Mutations in a nanobody against a bacterial acylphosphatase

Target, bacterial acylphosphatase: MRRSGKGCCFIVKNSTTDALRVIVSGRVQGVAFRYATQEQAARLGLGGWVRNLPDGRVEAFFTGPKQALEEILAWCWSGPRLASVTKVEHEWRTAESAPGGFRITG

Starting nanobody, numbered sequentially along its chain: QVQLQESGGGLVQAGGSLRLSCAGSGRTSGIAMMAWFRQAPGKEREFVSSIFLSTGSIVYRDSVKGRFTIARDNAANAVYLQMNSLKPEDTAVYYCAAFDEKRNDFYWGQGTQVTVSS

A model of the two together, with the target as the first chain:
Amino acid sequence: MRRSGKGCCFIVKNSTTDALRVIVSGRVQGVAFRYATQEQAARLGLGGWVRNLPDGRVEAFFTGPKQALEEILAWCWSGPRLASVTKVEHEWRTAESAPGGFRITG
Amino acid sequence: QVQLQESGGGLVQAGGSLRLSCAGSGRTSGIAMMAWFRQAPGKEREFVSSIFLSTGSIVYRDSVKGRFTIARDNAANAVYLQMNSLKPEDTAVYYCAAFDEKRNDFYWGQGTQVTVSS
Repeated sequence: MRRSGKGCCFIVKNSTTDALRVIVSGRVQGVAFRYATQEQAARLGLGGWVRNLPDGRVEAFFTGPKQALEEILAWCWSGPRLASVTKVEHEWRTAESAPGGFRITG
Repeated sequence: QVQLQESGGGLVQAGGSLRLSCAGSGRTSGIAMMAWFRQAPGKEREFVSSIFLSTGSIVYRDSVKGRFTIARDNAANAVYLQMNSLKPEDTAVYYCAAFDEKRNDFYWGQGTQVTVSS
């Protein structure tokens, strides 16, 4: 609500959060990787998504506090019991903070 | 460019303990995370534990939680793995690894053998 003229202090709250994109290589599809990622993201309070790529890799995008993002990055090097992870590529980003959970998108 | 030296491996009875050490030397700028991996004969190398250098954030493989503890000595540029309640399935070569952000990959030590007898 506008009060009057110049005296109004207006704070635009564009809540941003840290974000992390990863690409996981190895034997990582067909081993419940996406479901395990969703479970870990939920435990850590992270938003975002995970999907299988056509080339056999898994891509994920996480949003949340930096410490939780570091934890899931390290977890991606382990993966679920049946996975065999050979490489995790990552990119730090920022994102708009949004309500919502973590989804499997493909 | 970074060099890693592990020590502390050996033969131990099931239920026993070992403490592994990893000393880093050379260029350490750009290293984001120190980690332990292990490789049993005929198996692929697997993640064991890590510690992020900036935040101190720690992750363990589920099968070692509560038994293994990773710790870092910032002054000595060293990382340790205390391994308690050892089981025969922990038998492996243990590797210290340093994750270089620029390379998006690890530098590796030469490994130290851990053998757990029943």

All structures and binding outcomes described here were predicted by computation, and none was measured in an assay.

Round 1. With aspartate in place of Glu101 in CDR3, the starting nanobody was predicted to be an inferior binder. The glutamate had formed a hydrogen bond with His90, on a strand of the target, and the shorter aspartate did the same. The contacts therefore did not explain the decline. The starting design remained the baseline.

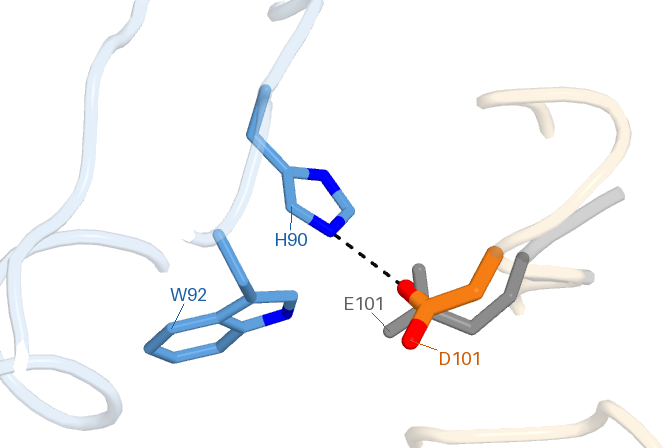
Aspartate in place of Glu101 near target His90 and Trp92, with the old side chain gray, the new one orange and the target's residues blue. These views use one predicted model apiece and draw its polar contacts as dashes; the description keeps to bonds found in a majority of the models.

Round 2. Leucine in place of Ala32 in CDR1 was a large predicted improvement. The alanine had made no lasting contact with the target, whereas leucine reached the ring of target Trp92. Covering a nonpolar surface with a larger aliphatic side chain plausibly accounted for the gain, which came even though binder Phe52 left target Leu73 and binder Ser54 lost its hydrogen bond to target Glu70. This variant became the baseline.

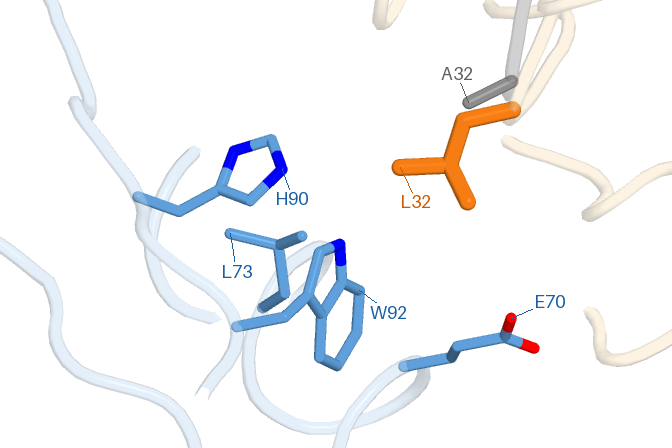
Leucine in place of Ala32, with target Glu70, Leu73, His90 and Trp92.

Round 3. Tyrosine in place of Phe99 in CDR3 yielded a looser binder in the model. Phenylalanine had rested against target His90. Tyrosine kept that contact, reached target Trp77, and formed hydrogen bonds to His90 and the backbone of target Val88. Binder Asn104 also gained hydrogen bonds to His90, but binder Leu32 came away from target Trp92. That loss, or the cost of stripping water from a hydroxyl group, may have outweighed the additions. The baseline was kept.

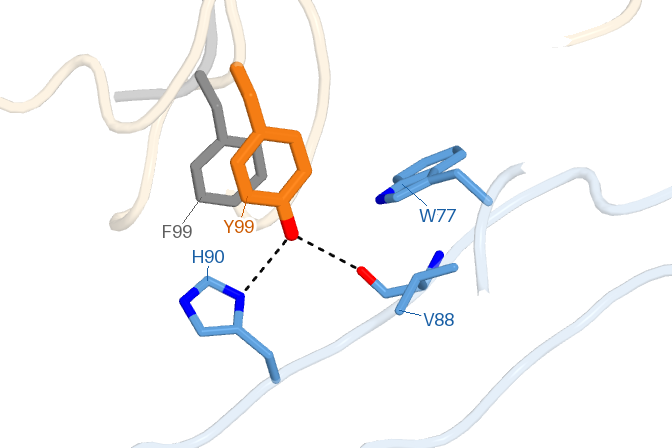
Tyrosine in place of Phe99, with target Trp77, Val88 and His90.

Round 4. Phenylalanine in place of Met33, tyrosine in place of Phe99 and aspartate in place of Glu101 together boosted predicted affinity. In CDR1, Met33 had only grazed target Trp77, while Phe33 lay against Ala74 on the same helix. Tyr99 made the contacts seen in round 3, and Asp101 preserved the glutamate's hydrogen bonds to target His90 and Trp92. Binder Val59 gained target Trp75, and binder Asn104 gained target Glu89 and a backbone hydrogen bond to Lys87, although Leu32 again left Trp92.

Tyr99 and Asp101 had each been unfavorable alone, so their effects apparently depended on their neighbors. Phe33 was never tested singly and could not be given the credit. All three mutations entered the baseline.

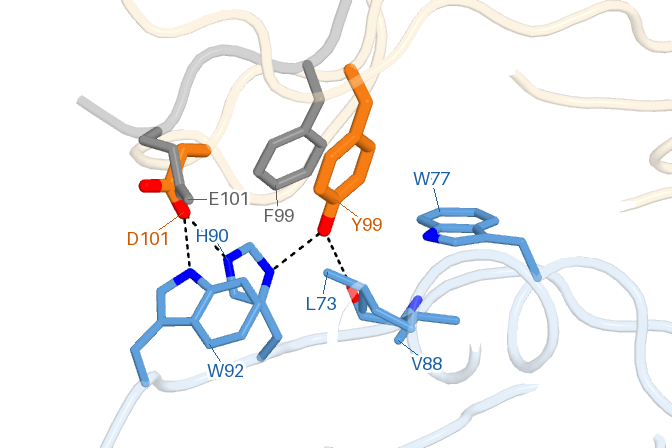
Tyrosine in place of Phe99 and aspartate in place of Glu101, with target Trp77, Val88, His90 and Trp92.

Round 5. The next variant carried glutamate in place of Ser50, threonine in place of Val59 and threonine in place of Phe106; its predicted affinity fell far below the baseline. No reliable binding pose emerged, so only the old contacts could be read. In CDR2, Ser50 had brushed target Ala74, and Val59 had lain against target Glu71, Ala74 and Trp75. Phe106 in CDR3 had covered target Trp77. Bringing charge and hydroxyl groups to this largely nonpolar helix face probably suited it poorly. The variant was dropped.

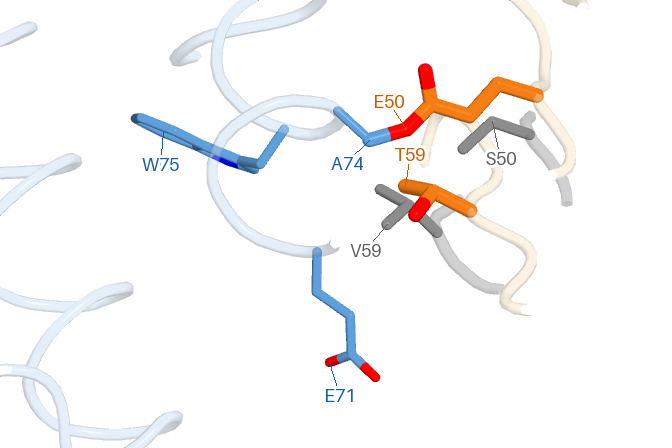
Threonine in place of Val59 and glutamate in place of Ser50, with target Glu71, Ala74 and Trp75.

Round 6. After aspartate was put in place of Ser50, arginine in place of Asn104 and arginine in place of Phe106, predicted binding was greatly reduced. The model could not place this variant with confidence. Asn104 had hydrogen-bonded to target Lys87 and His90, and Phe106 had given target Trp77 an aromatic partner. Long cationic side chains may have fitted neither site, and a carboxylate again stood at position 50, but the three effects could not be separated. The baseline was unchanged.

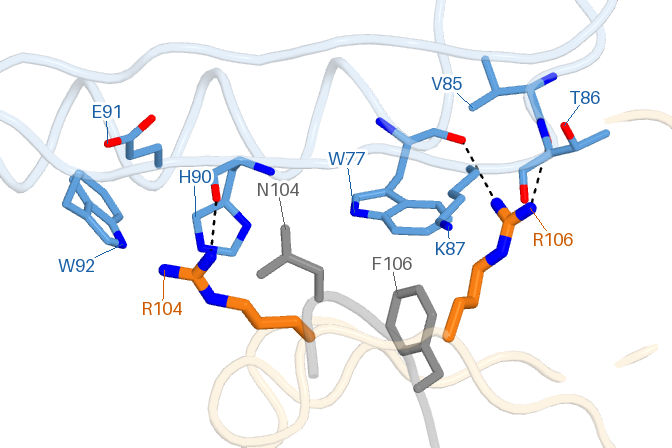
Arginine in place of both Asn104 and Phe106, with target Trp77, Lys87 and His90.

Round 7. With valine in place of Phe52 in CDR2, the nanobody was predicted to be a superior binder. The ring had lain against target Glu70 and Ala74, whereas valine touched Glu71. Around it, binder Ser54 regained its hydrogen bond to Glu70, binder Thr55 formed one to Glu71, and binder Phe33 reached target Trp77, although binder Val59 gave up Glu71 and Ala74. Removing bulk seemed to let the loop settle against the acidic part of the helix, where its hydroxyl groups found partners. Val52 was carried into the baseline.

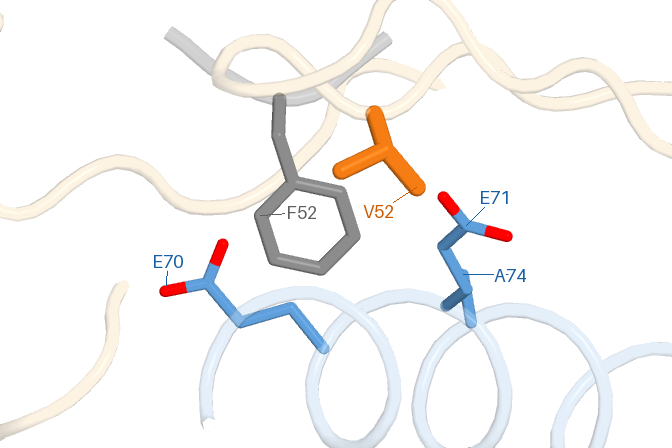
Valine in place of Phe52, with target Glu70, Glu71 and Ala74.

Round 8. Leucine in place of Val52 was a wash in the prediction. Leucine kept the contact with target Glu71 and extended to Glu70. Meanwhile binder Thr55 lost its hold on Glu71, and framework Glu44 lost its hydrogen bond to target Ser84. The position evidently had room for a somewhat larger aliphatic side chain, with no net benefit. Valine stayed.

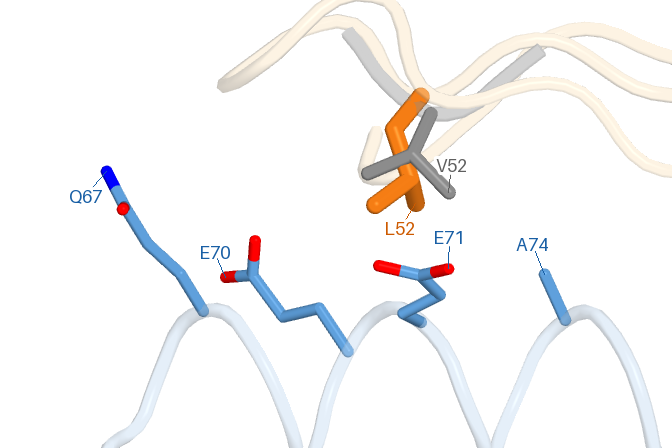
Leucine in place of Val52, with target Gln67, Glu70, Glu71 and Ala74.

Round 9. Methionine in place of Phe33, phenylalanine in place of Tyr99 and lysine in place of Asn104 yielded a binder predicted to be looser. Methionine still touched target Ala74 and Trp77. Phe99 stayed against target His90 but lacked the tyrosine's hydrogen bond and its contact with Trp77. Lys104 bonded to His90, yet lost the asparagine's backbone links to the strand and its contact with target Glu89. Binder Val52 and Thr55 also eased away from target Glu71. Thinner contact with both strand and helix was a plausible cause, and the baseline stood.

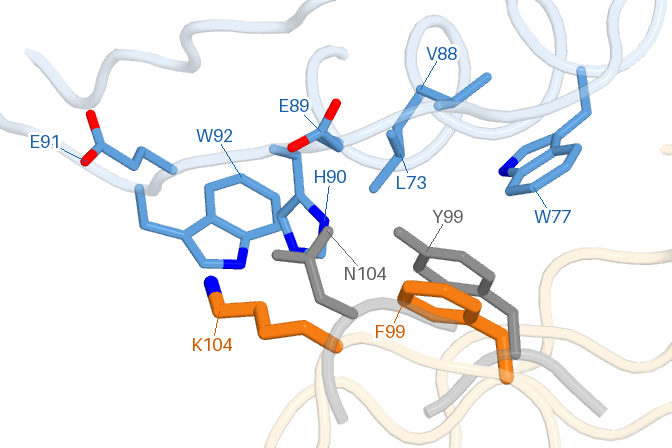
Lysine in place of Asn104 and phenylalanine in place of Tyr99, with target Trp77, Glu89 and His90.

Round 10. The mutation to threonine in place of Tyr99 severely compromised predicted affinity. Tyrosine had spanned target Trp77 on the helix and His90 on the strand, while threonine scarcely reached His90. Binder Thr55 and Ser57 also lost their hydrogen bonds to target Glu71, and binder Val59 left target Trp75. This single change suggested that the site needed a large ring, for which a hydroxyl on a short side chain was no substitute. Tyr99 was retained.

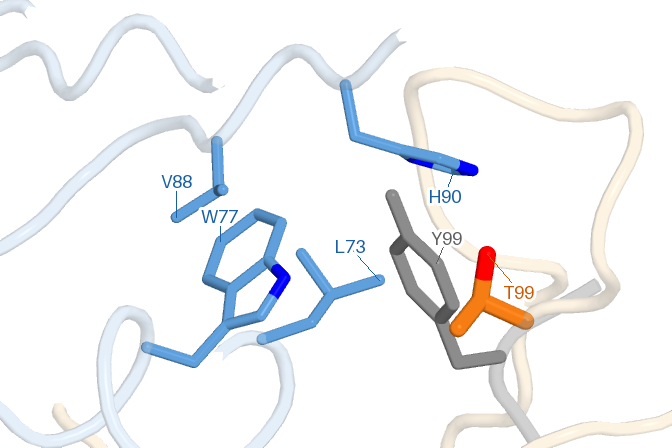
Threonine in place of Tyr99, with target Leu73, Trp77, Val88 and His90.

Round 11. This variant had histidine in place of Tyr99, isoleucine in place of Asp105 and leucine in place of Phe106; computed affinity decreased sharply relative to the baseline. Histidine stayed against target Trp77 but lost His90. Asp105 had formed a salt bridge with target Lys87, whereas isoleucine found no partner, and the backbone bond from binder Asn104 to Lys87 also disappeared. Leu106 still met Trp77. CDR3 appeared to have lost much of its grip on the strand, which new contacts from binder Leu32 and Glu44 did not offset. The mutations were discarded.

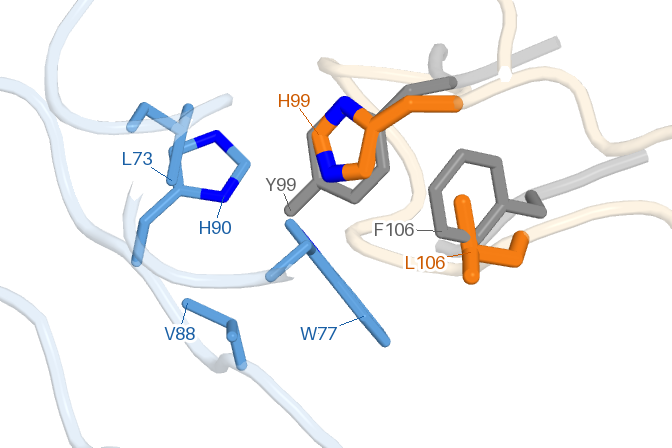
Histidine in place of Tyr99 and leucine in place of Phe106, with target Trp77, Val88 and His90.

Round 12. With phenylalanine in place of Val52, serine in place of Val59 and arginine in place of Tyr99, modelled binding was much weaker. Phe52 returned to target Glu70 and Ala74, and Ser59 lost target Trp75, only skimming Ala74. Arginine hydrogen-bonded to target His90 and the Val88 backbone but missed Trp77. Binder Phe33 also parted from Ala74 and Trp77. Polar bonds to the strand apparently could not make up for so much lost nonpolar contact with the helix. The baseline was kept.

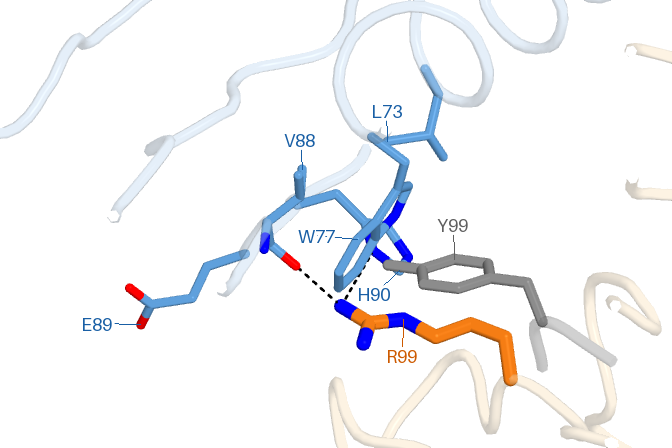
Arginine in place of Tyr99, with target Trp77, Val88 and His90.

Round 13. With arginine in place of Leu32, aspartate in place of Ser57 and asparagine in place of Phe106, the nanobody was predicted to be a far inferior binder. It had no dependable pose. Leu32 had by now only lightly touched target Glu70, Leu73 and Trp92, while Ser57 had hydrogen-bonded to target Glu71. An aspartate there would be expected to repel the glutamate, and asparagine would cover target Trp77 poorly, though neither explanation was tested alone. Nothing was carried forward.

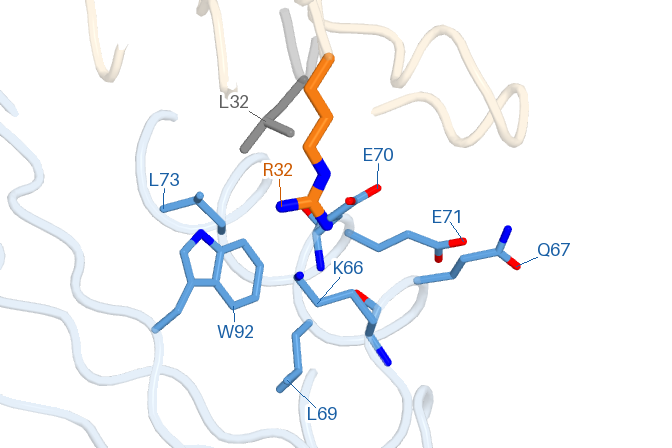
Arginine in place of Leu32, laid onto the earlier design's pose, with target Glu70, Leu73 and Trp92.

Round 14. Aspartate in place of Gly56, alanine in place of Ser57 and threonine in place of Ile58, all in CDR2, made no appreciable predicted difference. Positions 56 and 58 had no persistent contact with the target before or after, which probably explained their tolerance. Alanine remained against target Glu71 without the serine's hydrogen bond, so that bond seemed dispensable. The baseline stayed as it was.

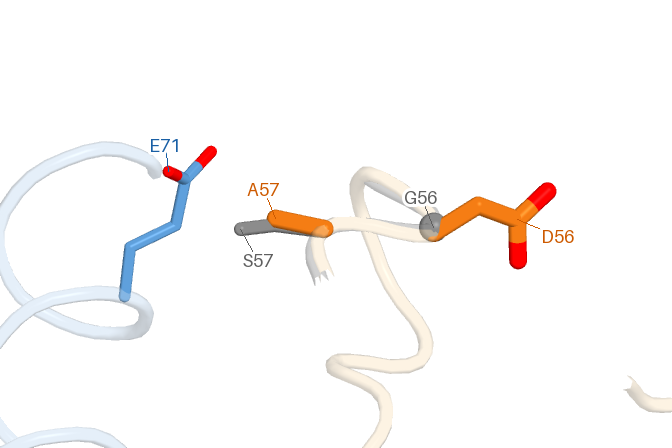
Alanine in place of Ser57 and aspartate in place of Gly56, with target Glu71.

Round 15. Alanine in place of Val52, valine in place of Thr55 and alanine in place of Ser57 yielded a binder predicted to be equivalent to the baseline. Ala52 lost contact with the target, Val55 kept target Gln67 but not Glu71, and Ala57 touched Glu71 without bonding to it. Binder Phe33 also left target Trp77. That these losses cost so little suggested that the gain in round 7 owed more to removing the ring than to valine's own contact or the bonds to Glu71. The variant was not adopted.

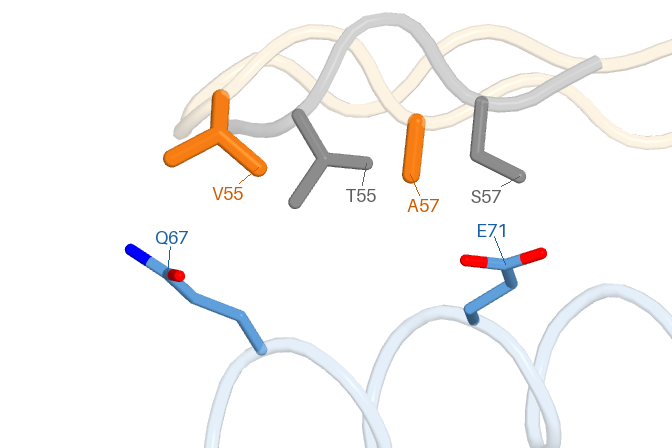
Valine in place of Thr55 and alanine in place of Ser57, with target Gln67 and Glu71.

Round 16. Methionine in place of Phe33, glycine in place of Ser54 and threonine in place of Tyr99 badly compromised computed affinity. No convincing complex was obtained. The mutations removed the ring beside target Ala74 and Trp77, the hydroxyl bonded to target Glu70, and the ring bridging Trp77 and His90. Thr99 had been very damaging alone and may have sufficed here. The baseline held.

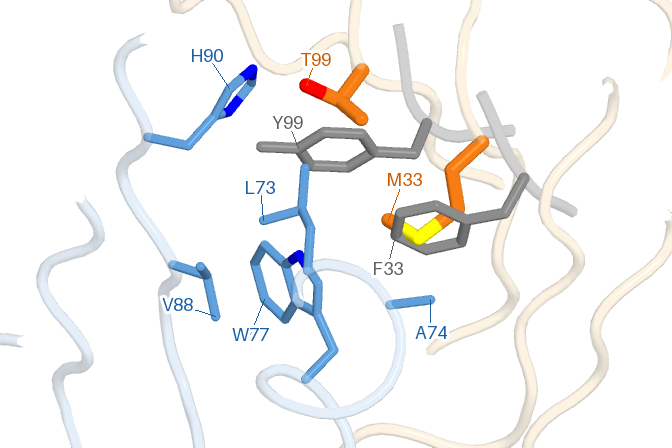
Threonine in place of Tyr99 and methionine in place of Phe33, with target Ala74, Trp77 and His90.

Round 17. A further variant combined methionine in place of Phe33, valine in place of Ser57 and glutamine in place of Asn104; predicted affinity decreased relative to the baseline. Methionine preserved the contacts with target Ala74 and Trp77. Val57 touched target Glu71 without a hydrogen bond, and binder Val52 and Thr55 lost that residue. The longer Gln104 kept a bond to the backbone of target His90, but not those to its side chain or to target Lys87. As in round 9, a longer residue at 104 may have fitted the strand less well, although both variants also carried Met33. The mutations were set aside.

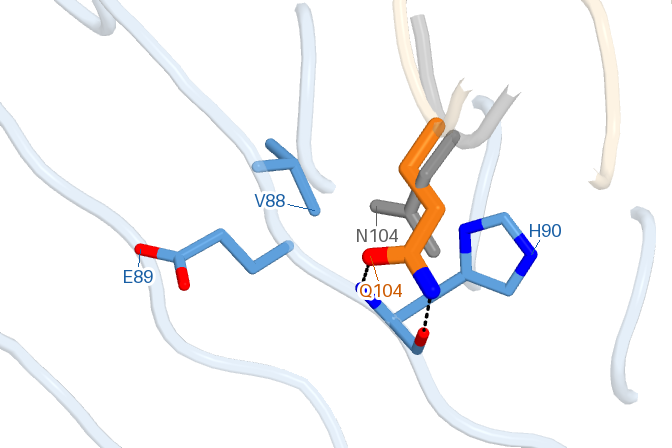
Glutamine in place of Asn104, with target Val88, Glu89 and His90.

Round 18. With serine in place of Asn104, predicted binding was essentially unchanged. Serine gave up the asparagine's close packing against target Glu89 and His90, but retained the hydrogen bonds to Lys87 and to the backbone and side chain of His90. Those bonds therefore seemed to matter more than the packing. Asn104 was kept.

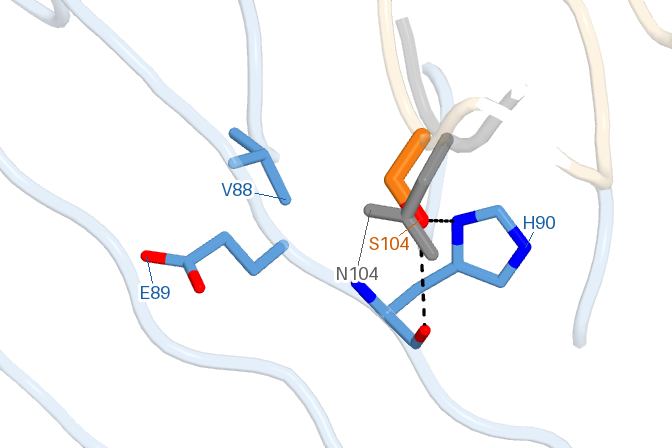
Serine in place of Asn104, with target Val88, Glu89 and His90.

The best design overall was the baseline set in round 7, carrying Leu32, Phe33, Val52, Tyr99 and Asp101. It was predicted to bind far better than the starting nanobody, and its interface was modelled with confidence.

Final nanobody: QVQLQESGGGLVQAGGSLRLSCAGSGRTSGILFMAWFRQAPGKEREFVSSIVLSTGSIVYRDSVKGRFTIARDNAANAVYLQMNSLKPEDTAVYYCAAYDDKRNDFYWGQGTQVTVSS

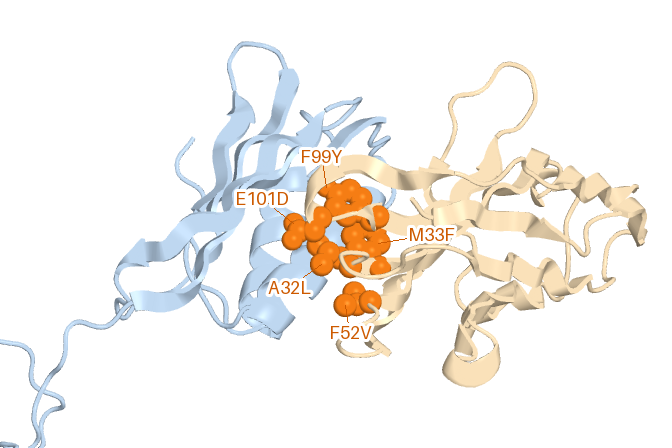
The whole final complex, with the target pale blue, the binder pale orange and the side chains that differ from the start as orange spheres.

The predictions favored a binder that joined the target's helix to its strand with aromatic side chains. Binder Phe33, Tyr99 and Phe106 gathered around target Trp77, with Val59 against Trp75 nearby. Position 99 had the clearest need for a large ring reaching target His90, though tyrosine was favored over phenylalanine only in combination with other mutations. Leucine was much preferred to alanine at position 32, even though its contacts later became slight.

Along the strand, the predictions favored short polar side chains: Asp101 bonded to target His90 and Trp92, asparagine or serine at 104 bonded to Lys87 and His90, and Asp105 paired with Lys87. Beside target Glu70 and Glu71, they favored a small or medium aliphatic residue at binder position 52, while positions 55 to 58 tolerated several substitutions.

The clearest choices to avoid were phenylalanine at 52 and threonine at 99. On the weaker evidence of combined mutations, the predictions also disfavored histidine or arginine at 99, acidic residues at 50 or 57, polar residues at 32, 59 or 106, long side chains at 104, and loss of the charge at 105.